# Reshaping a minibinder for a bacterial SRPBCC protein

The target is a bacterial SRPBCC domain-containing protein.

Target sequence: MTTHPQAAPQRSITFERTYPSSLDDVWELWTTKDGIESWWGPEGFTVTVHEMDLRPGGLLRYAMTATAPEQVAGMKQAGLPLSSEVQVTYTDVTPQRRLAYTHRVDFIHGVTPYDVSTVIELQPSGQGVRMSVTSGAMHNEEWSKRASMGMESQLGRLAKRLQR

Starting binder sequence: MKTLKELLEEFLRGVVGLINQGLGANSEFIDELFKAVAEIDKLVREHGELKKVFEEEQKKFFGSAESAKEFVKELKKAVQ

Predicted complex (target, then binder):
Amino acid sequence: MTTHPQAAPQRSITFERTYPSSLDDVWELWTTKDGIESWWGPEGFTVTVHEMDLRPGGLLRYAMTATAPEQVAGMKQAGLPLSSEVQVTYTDVTPQRRLAYTHRVDFIHGVTPYDVSTVIELQPSGQGVRMSVTSGAMHNEEWSKRASMGMESQLGRLAKRLQR
Amino acid sequence: MKTLKELLEEFLRGVVGLINQGLGANSEFIDELFKAVAEIDKLVREHGELKKVFEEEQKKFFGSAESAKEFVKELKKAVQ
């Protein structure tokens, strides 16, 4: 077979946002410890960055901790730990233009492990910046929809952080 | 052969993993998830005979909302 199969982006979800912020401000929020900790993660959780090696093949390692009272109560009720570690591996770091990473979904019983990629692209847009975020699908449509709802929530936090 | 404790720990790691994928923003889903997980945890701890059903069927919890509800029903049936 001589054709190169294109990655199947049909299950990917793309979010697009435009901000009156500078490219530097948006890039910093994605690529620094203080930046990531200020907005990253689902609502009701906080993030502590333990490692951020910003290069292709480098690791972003962080802890995700339930801190909102509702989330803390729910985690305790379900017998879940309040804090857990997450890792992603950067695949592209092109300053102020493109950031990409993958994470491995290997924690689901009965589901063969797989990778999900996320690509962030930044472009000047008038006096501000246009950002697109494209994420790969999870193992089925329902969980992909749930993951996209979570990303939408995270991007809402990013937008709020940019407003200061 | 995994023990029931190991199977439950794997299941709970899966739940934590899904929460970490950003699923925590929808409060109705999170409430339903926490209630189901707590119910499953209680059933499994109280009924060691559920080990086989839990091991064989827990992937249903990670399929869809409907298959997760069916999994809980199957566990409840198995202890009647």

All structures and effects here come from comparing computer predictions of the interface, not from measurement.

## Round 1: F29->G and F34->K

Two phenylalanines in the binder's second helix change together, through F29->G and F34->K. F29 rests against target R146, while F34 covers target G74, M75 and L80.

The result is a predicted loss, so the starting design remains the template. The model cannot place this variant reliably. Removing both rings probably costs nonpolar contact, and glycine may also loosen the helix.

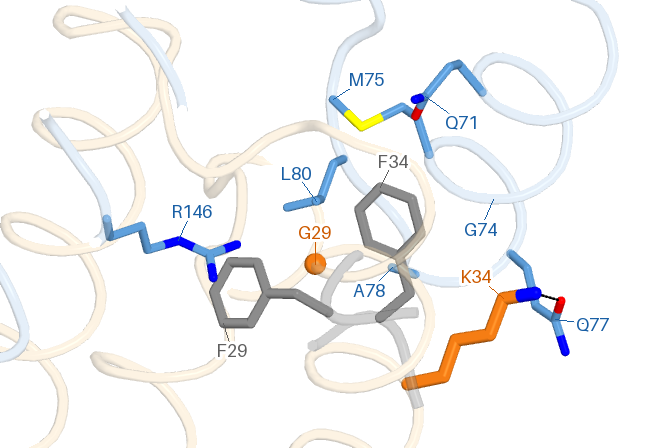
F34->K and F29->G near target M75, L80 and R146, with old side chains gray, new ones orange and target residues blue. Each close-up shows one of several predicted models, with close polar atoms joined by dashes; a bond that most other predictions lack is treated as absent in the text.

## Round 2: L12->H, F62->K and S64->M

L12->H replaces a first-helix leucine touching target L80. In the loop after the third helix, F62->K changes a residue that meets target I108 and makes a backbone hydrogen bond to W143, while S64->M changes one that grazes target E142 and R146.

The trio is predicted to destabilize the complex and is dropped. No dependable binding arrangement emerges, so contacts cannot show which mutation is responsible.

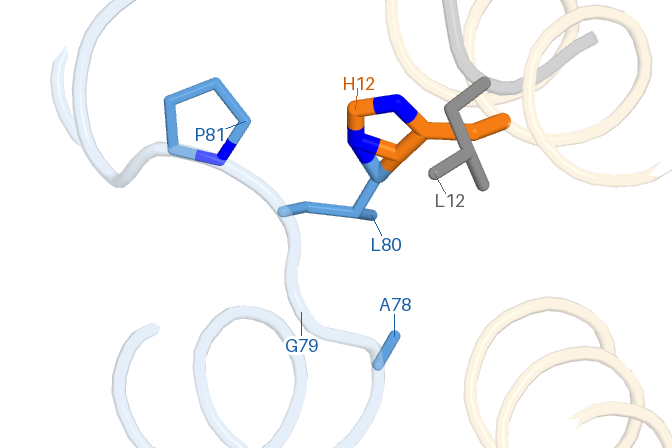
L12->H beside target A78, G79, L80 and P81.

## Round 3: Q58->T

Binder Q58, in the third helix, leans on target H109. Q58->T shortens it.

By the model, binding is about as likely as before, and the template stays. Threonine still reaches H109, suggesting that this contact does not need glutamine's length.

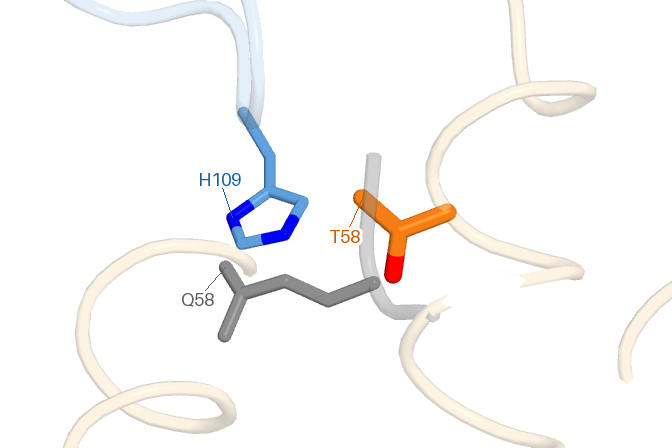
Q58->T next to target H109.

## Round 4: R13->F and F29->Y

R13->F replaces a first-helix arginine that brushes target F107. F29->Y adds a hydroxyl to the ring lying against target R146.

This variant is less likely to bind, by the model, and is set aside. Its position on the target is too uncertain to explain the loss or assign it to either mutation.

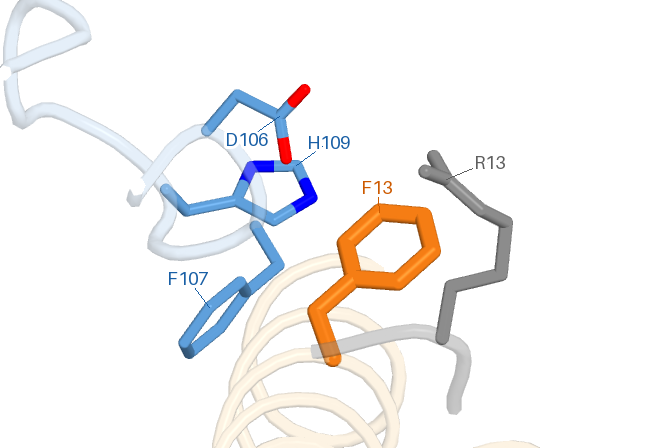
R13->F with target D106, F107 and H109.

## Round 5: L18->S

In the binder's first helix, L18 sits against target W143. L18->S makes it small and polar.

A predicted gain follows, and this variant becomes the template. S18 only skims target F107 and W143, but binder L23 now meets F107 and M138, and binder E10 hydrogen-bonds to target H109. Although some other contacts disappear, the smaller side chain may let the neighboring loop settle into this hydrophobic patch.

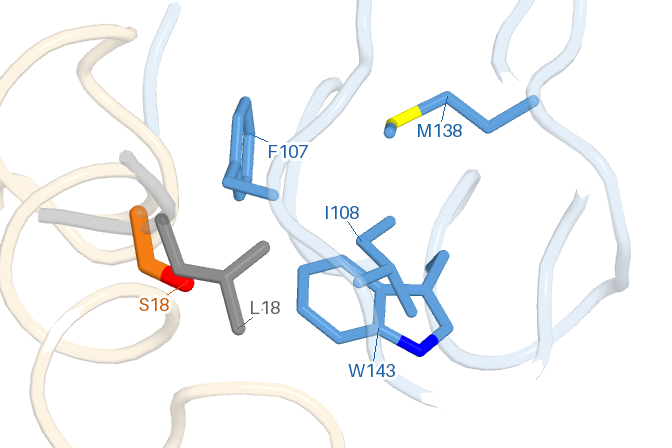
L18->S among target F107, I108, M138 and W143.

## Round 6: L12->K and D31->N

L12->K puts lysine at the position touching target L80. D31->N neutralizes a second-helix aspartate that has no consistent partner in the template, though it lies near target E70 in the starting design.

Together they bring a large predicted gain, and both are carried forward. K12 keeps the L80 contact, while N31 rests against E70 and hydrogen-bonds to it. Binder E10 loses its bond to target H109. Offering the acidic E70 an amide instead of another acid plausibly helps, but neither mutation is tested alone.

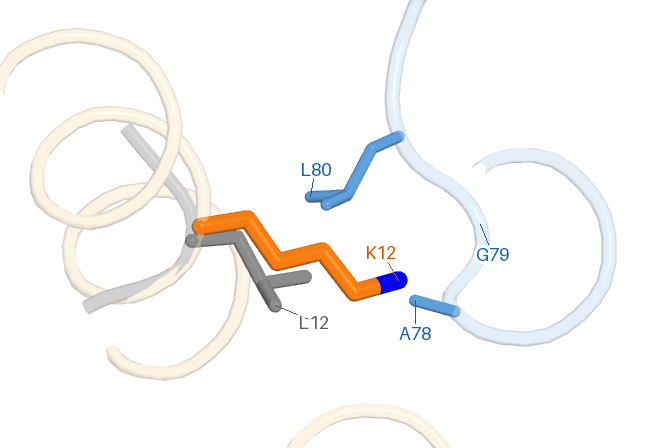
L12->K alongside target A78, G79 and L80.

## Round 7: F34->L

F34->L trims the second-helix side chain that covers target G74, M75 and L80.

The mutation is predicted to stabilize the complex and joins the template. L34 retains G74 and M75 while giving up L80. A compact hydrophobic residue may fit this target helix better than a ring, and a need for nonpolar contact would also fit the loss in round 1, which includes lysine here.

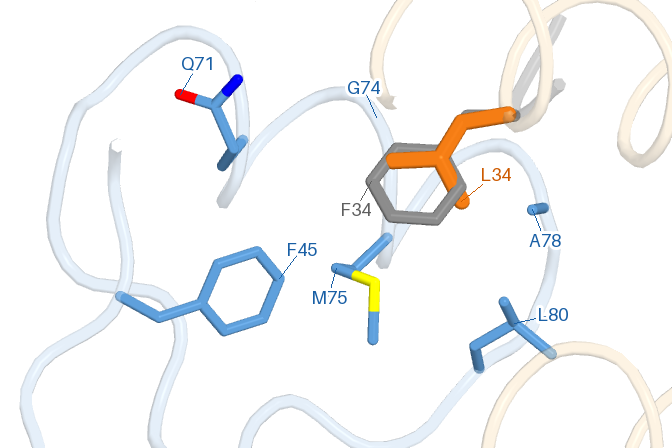
F34->L facing target G74, M75 and L80.

## Round 8: A25->P, F29->E and Q58->L

A25->P alters the loop after the binder's first helix, where alanine lightly touches target P42, E43, G150, S153 and R157. F29->E replaces a ring that by now lacks a regular partner, and Q58->L changes the residue against target H109.

The model finds the combination more likely to bind, making it the new template. P25 contacts target M149, and its backbone hydrogen-bonds to S153. E29 forms a salt bridge with target R146, and L58 stays on H109. Binder G24 gains a backbone bond to target G150, while binder S27 loses its bonds to target E43. Loop stiffening and charge pairing could both contribute, though their shares cannot be separated.

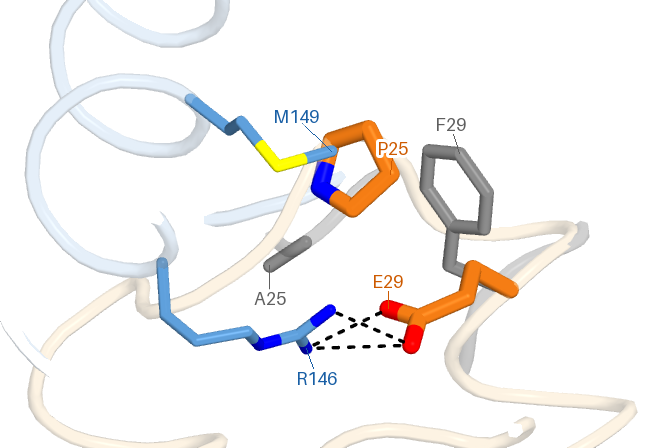
A25->P and F29->E near target R146 and M149, with the old binder superimposed on the new pose.

## Round 9: F62->K

Binder F62 now lies against target E142, W143 and R146. F62->K swaps its ring for a flexible, positive side chain.

The prediction is essentially unchanged, so F62 stays. K62 touches only E142, which suggests that the ring's other contacts are dispensable in this template.

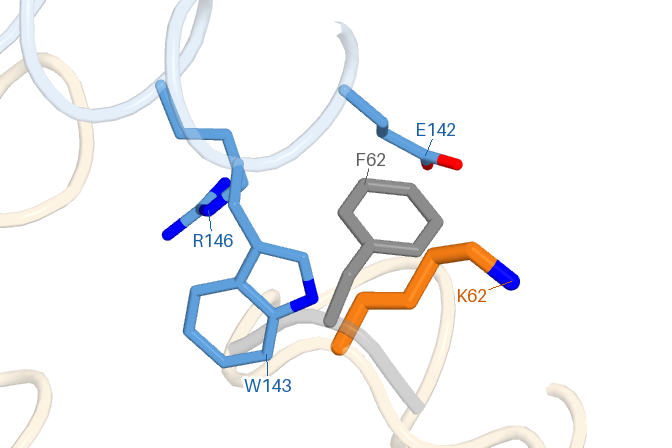
F62->K by target E142, W143 and R146.

## Round 10: E10->I and K12->L

E10->I removes a first-helix glutamate that, in the current template, again hydrogen-bonds to target H109. K12->L restores the original leucine beside target L80.

The pair produces a predicted loss and is not kept. I10 touches H109 without a hydrogen bond, and L12 still meets L80. The missing bond is a plausible cause, but lysine may matter too, since it is also part of the gain in round 6.

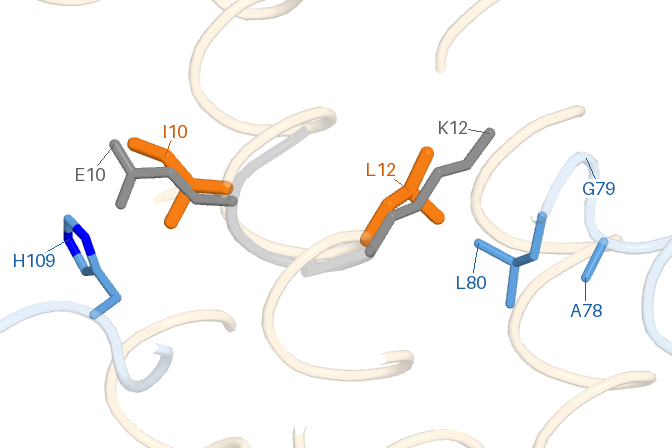
K12->L and E10->I with target L80 and H109.

## Round 11: L58->V

L58->V shortens the binder leucine resting on target H109.

Predicted stability holds level, and the template keeps leucine. Valine maintains the contact, as glutamine and threonine do, so this site appears undemanding.

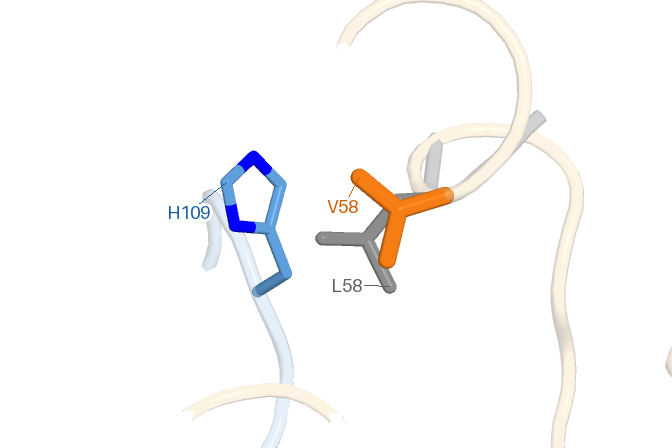
L58->V beside target H109.

## Round 12: G24->Q

Binder G24 makes backbone-to-backbone hydrogen bonds with target R146 and G150. G24->Q gives this loop position a side chain.

Neither a gain nor a loss is predicted, and glycine remains. Q24 hydrogen-bonds to R146, perhaps offsetting the loss of glycine's backbone bonds and of another between binder G63 and R146.

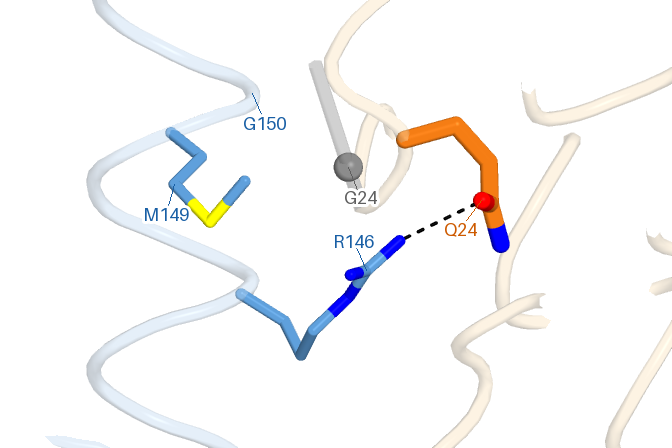
G24->Q near target R146, M149 and G150.

## Round 13: F62->E

F62->E places an acid where the binder's ring meets target E142, W143 and R146.

The modelled complex is about as stable as the template, which is retained. E62 touches E142 despite their shared negative charge. Solvent exposure might soften the repulsion, but the contacts alone do not explain the tolerance.

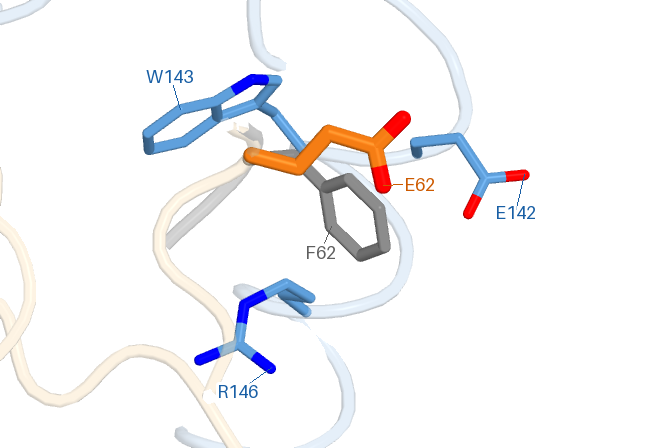
F62->E with target E142, W143 and R146.

## Round 14: G24->L, G48->P and L58->Q

G24->L changes the glycine bonded to the backbone of target R146 and G150. G48->P affects a binder loop with no persistent target contact, and L58->Q returns glutamine to the site against target H109.

Predicted binding hardly moves, and none is adopted. L24 only grazes R146, P48 still has no partner, and Q58 keeps H109. Binder P25 loses target M149, and binder G63 loses its bond to R146. Why these losses cost so little is unclear.

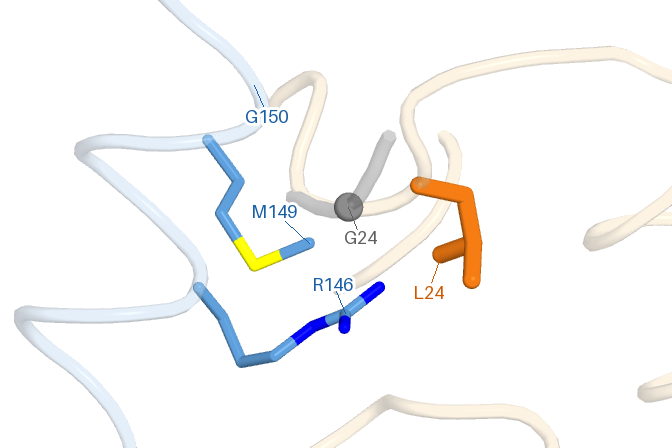
G24->L next to target R146, M149 and G150.

## Round 15: F62->N

F62->N substitutes a small amide for the binder ring contacting target E142, W143 and R146.

The predicted effect is neutral, leaving the template as it is. N62 touches E142 and W143 and hydrogen-bonds to E142. With lysine and glutamate also tolerated, side-chain identity seems to matter little here.

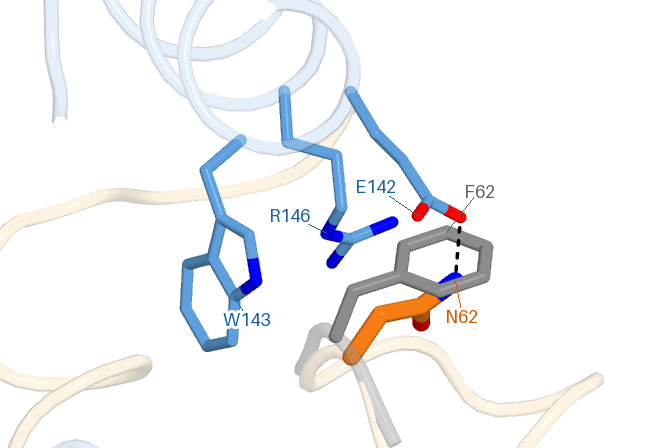
F62->N alongside target E142, W143 and R146.

## What this target wants from a binder

The best design overall is the template from round 8, carrying L12->K, L18->S, A25->P, F29->E, D31->N, F34->L and Q58->L. By the model, it is far more likely to bind than the starting design, and its interface is confidently predicted.

Final binder sequence: MKTLKELLEEFKRGVVGSINQGLGPNSEEINELLKAVAEIDKLVREHGELKKVFEEELKKFFGSAESAKEFVKELKKAVQ

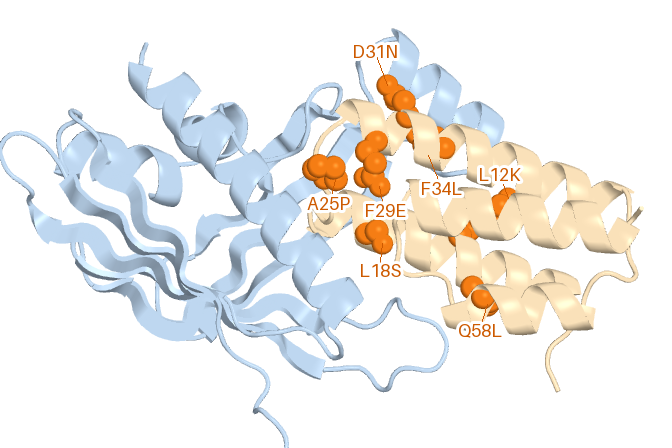
The whole final complex, with the target pale blue, the binder pale orange and side chains that differ from the start as orange spheres.

The predictions favor an interface built on well-fitted hydrophobic side chains. Binder V15 and V16 meet target L80, binder I19 and I30 meet target F45, and binder L23 lies among target F107, M138, W143 and A147, although none of these positions is varied. Two single mutations favor less bulk: serine over leucine at binder position 18, and leucine over phenylalanine at 34.

Around these contacts, the predictions favor matched polar partners: binder N31 with target E70 and Q71, binder E29 with target R146, and binder E10 with target H109. Lysine at 12 and proline at 25 accompany them, but the evidence for all five comes from combined mutations. The unchanged binder Q21 adds hydrogen bonds to target H103 and the backbone of R104.

Binder positions 24, 58 and 62 accept varied side chains with little predicted effect. The combinations to avoid, by the model, are glycine at 29 with lysine at 34, phenylalanine at 13 with tyrosine at 29, isoleucine at 10 with leucine at 12, and histidine at 12 with lysine at 62 and methionine at 64.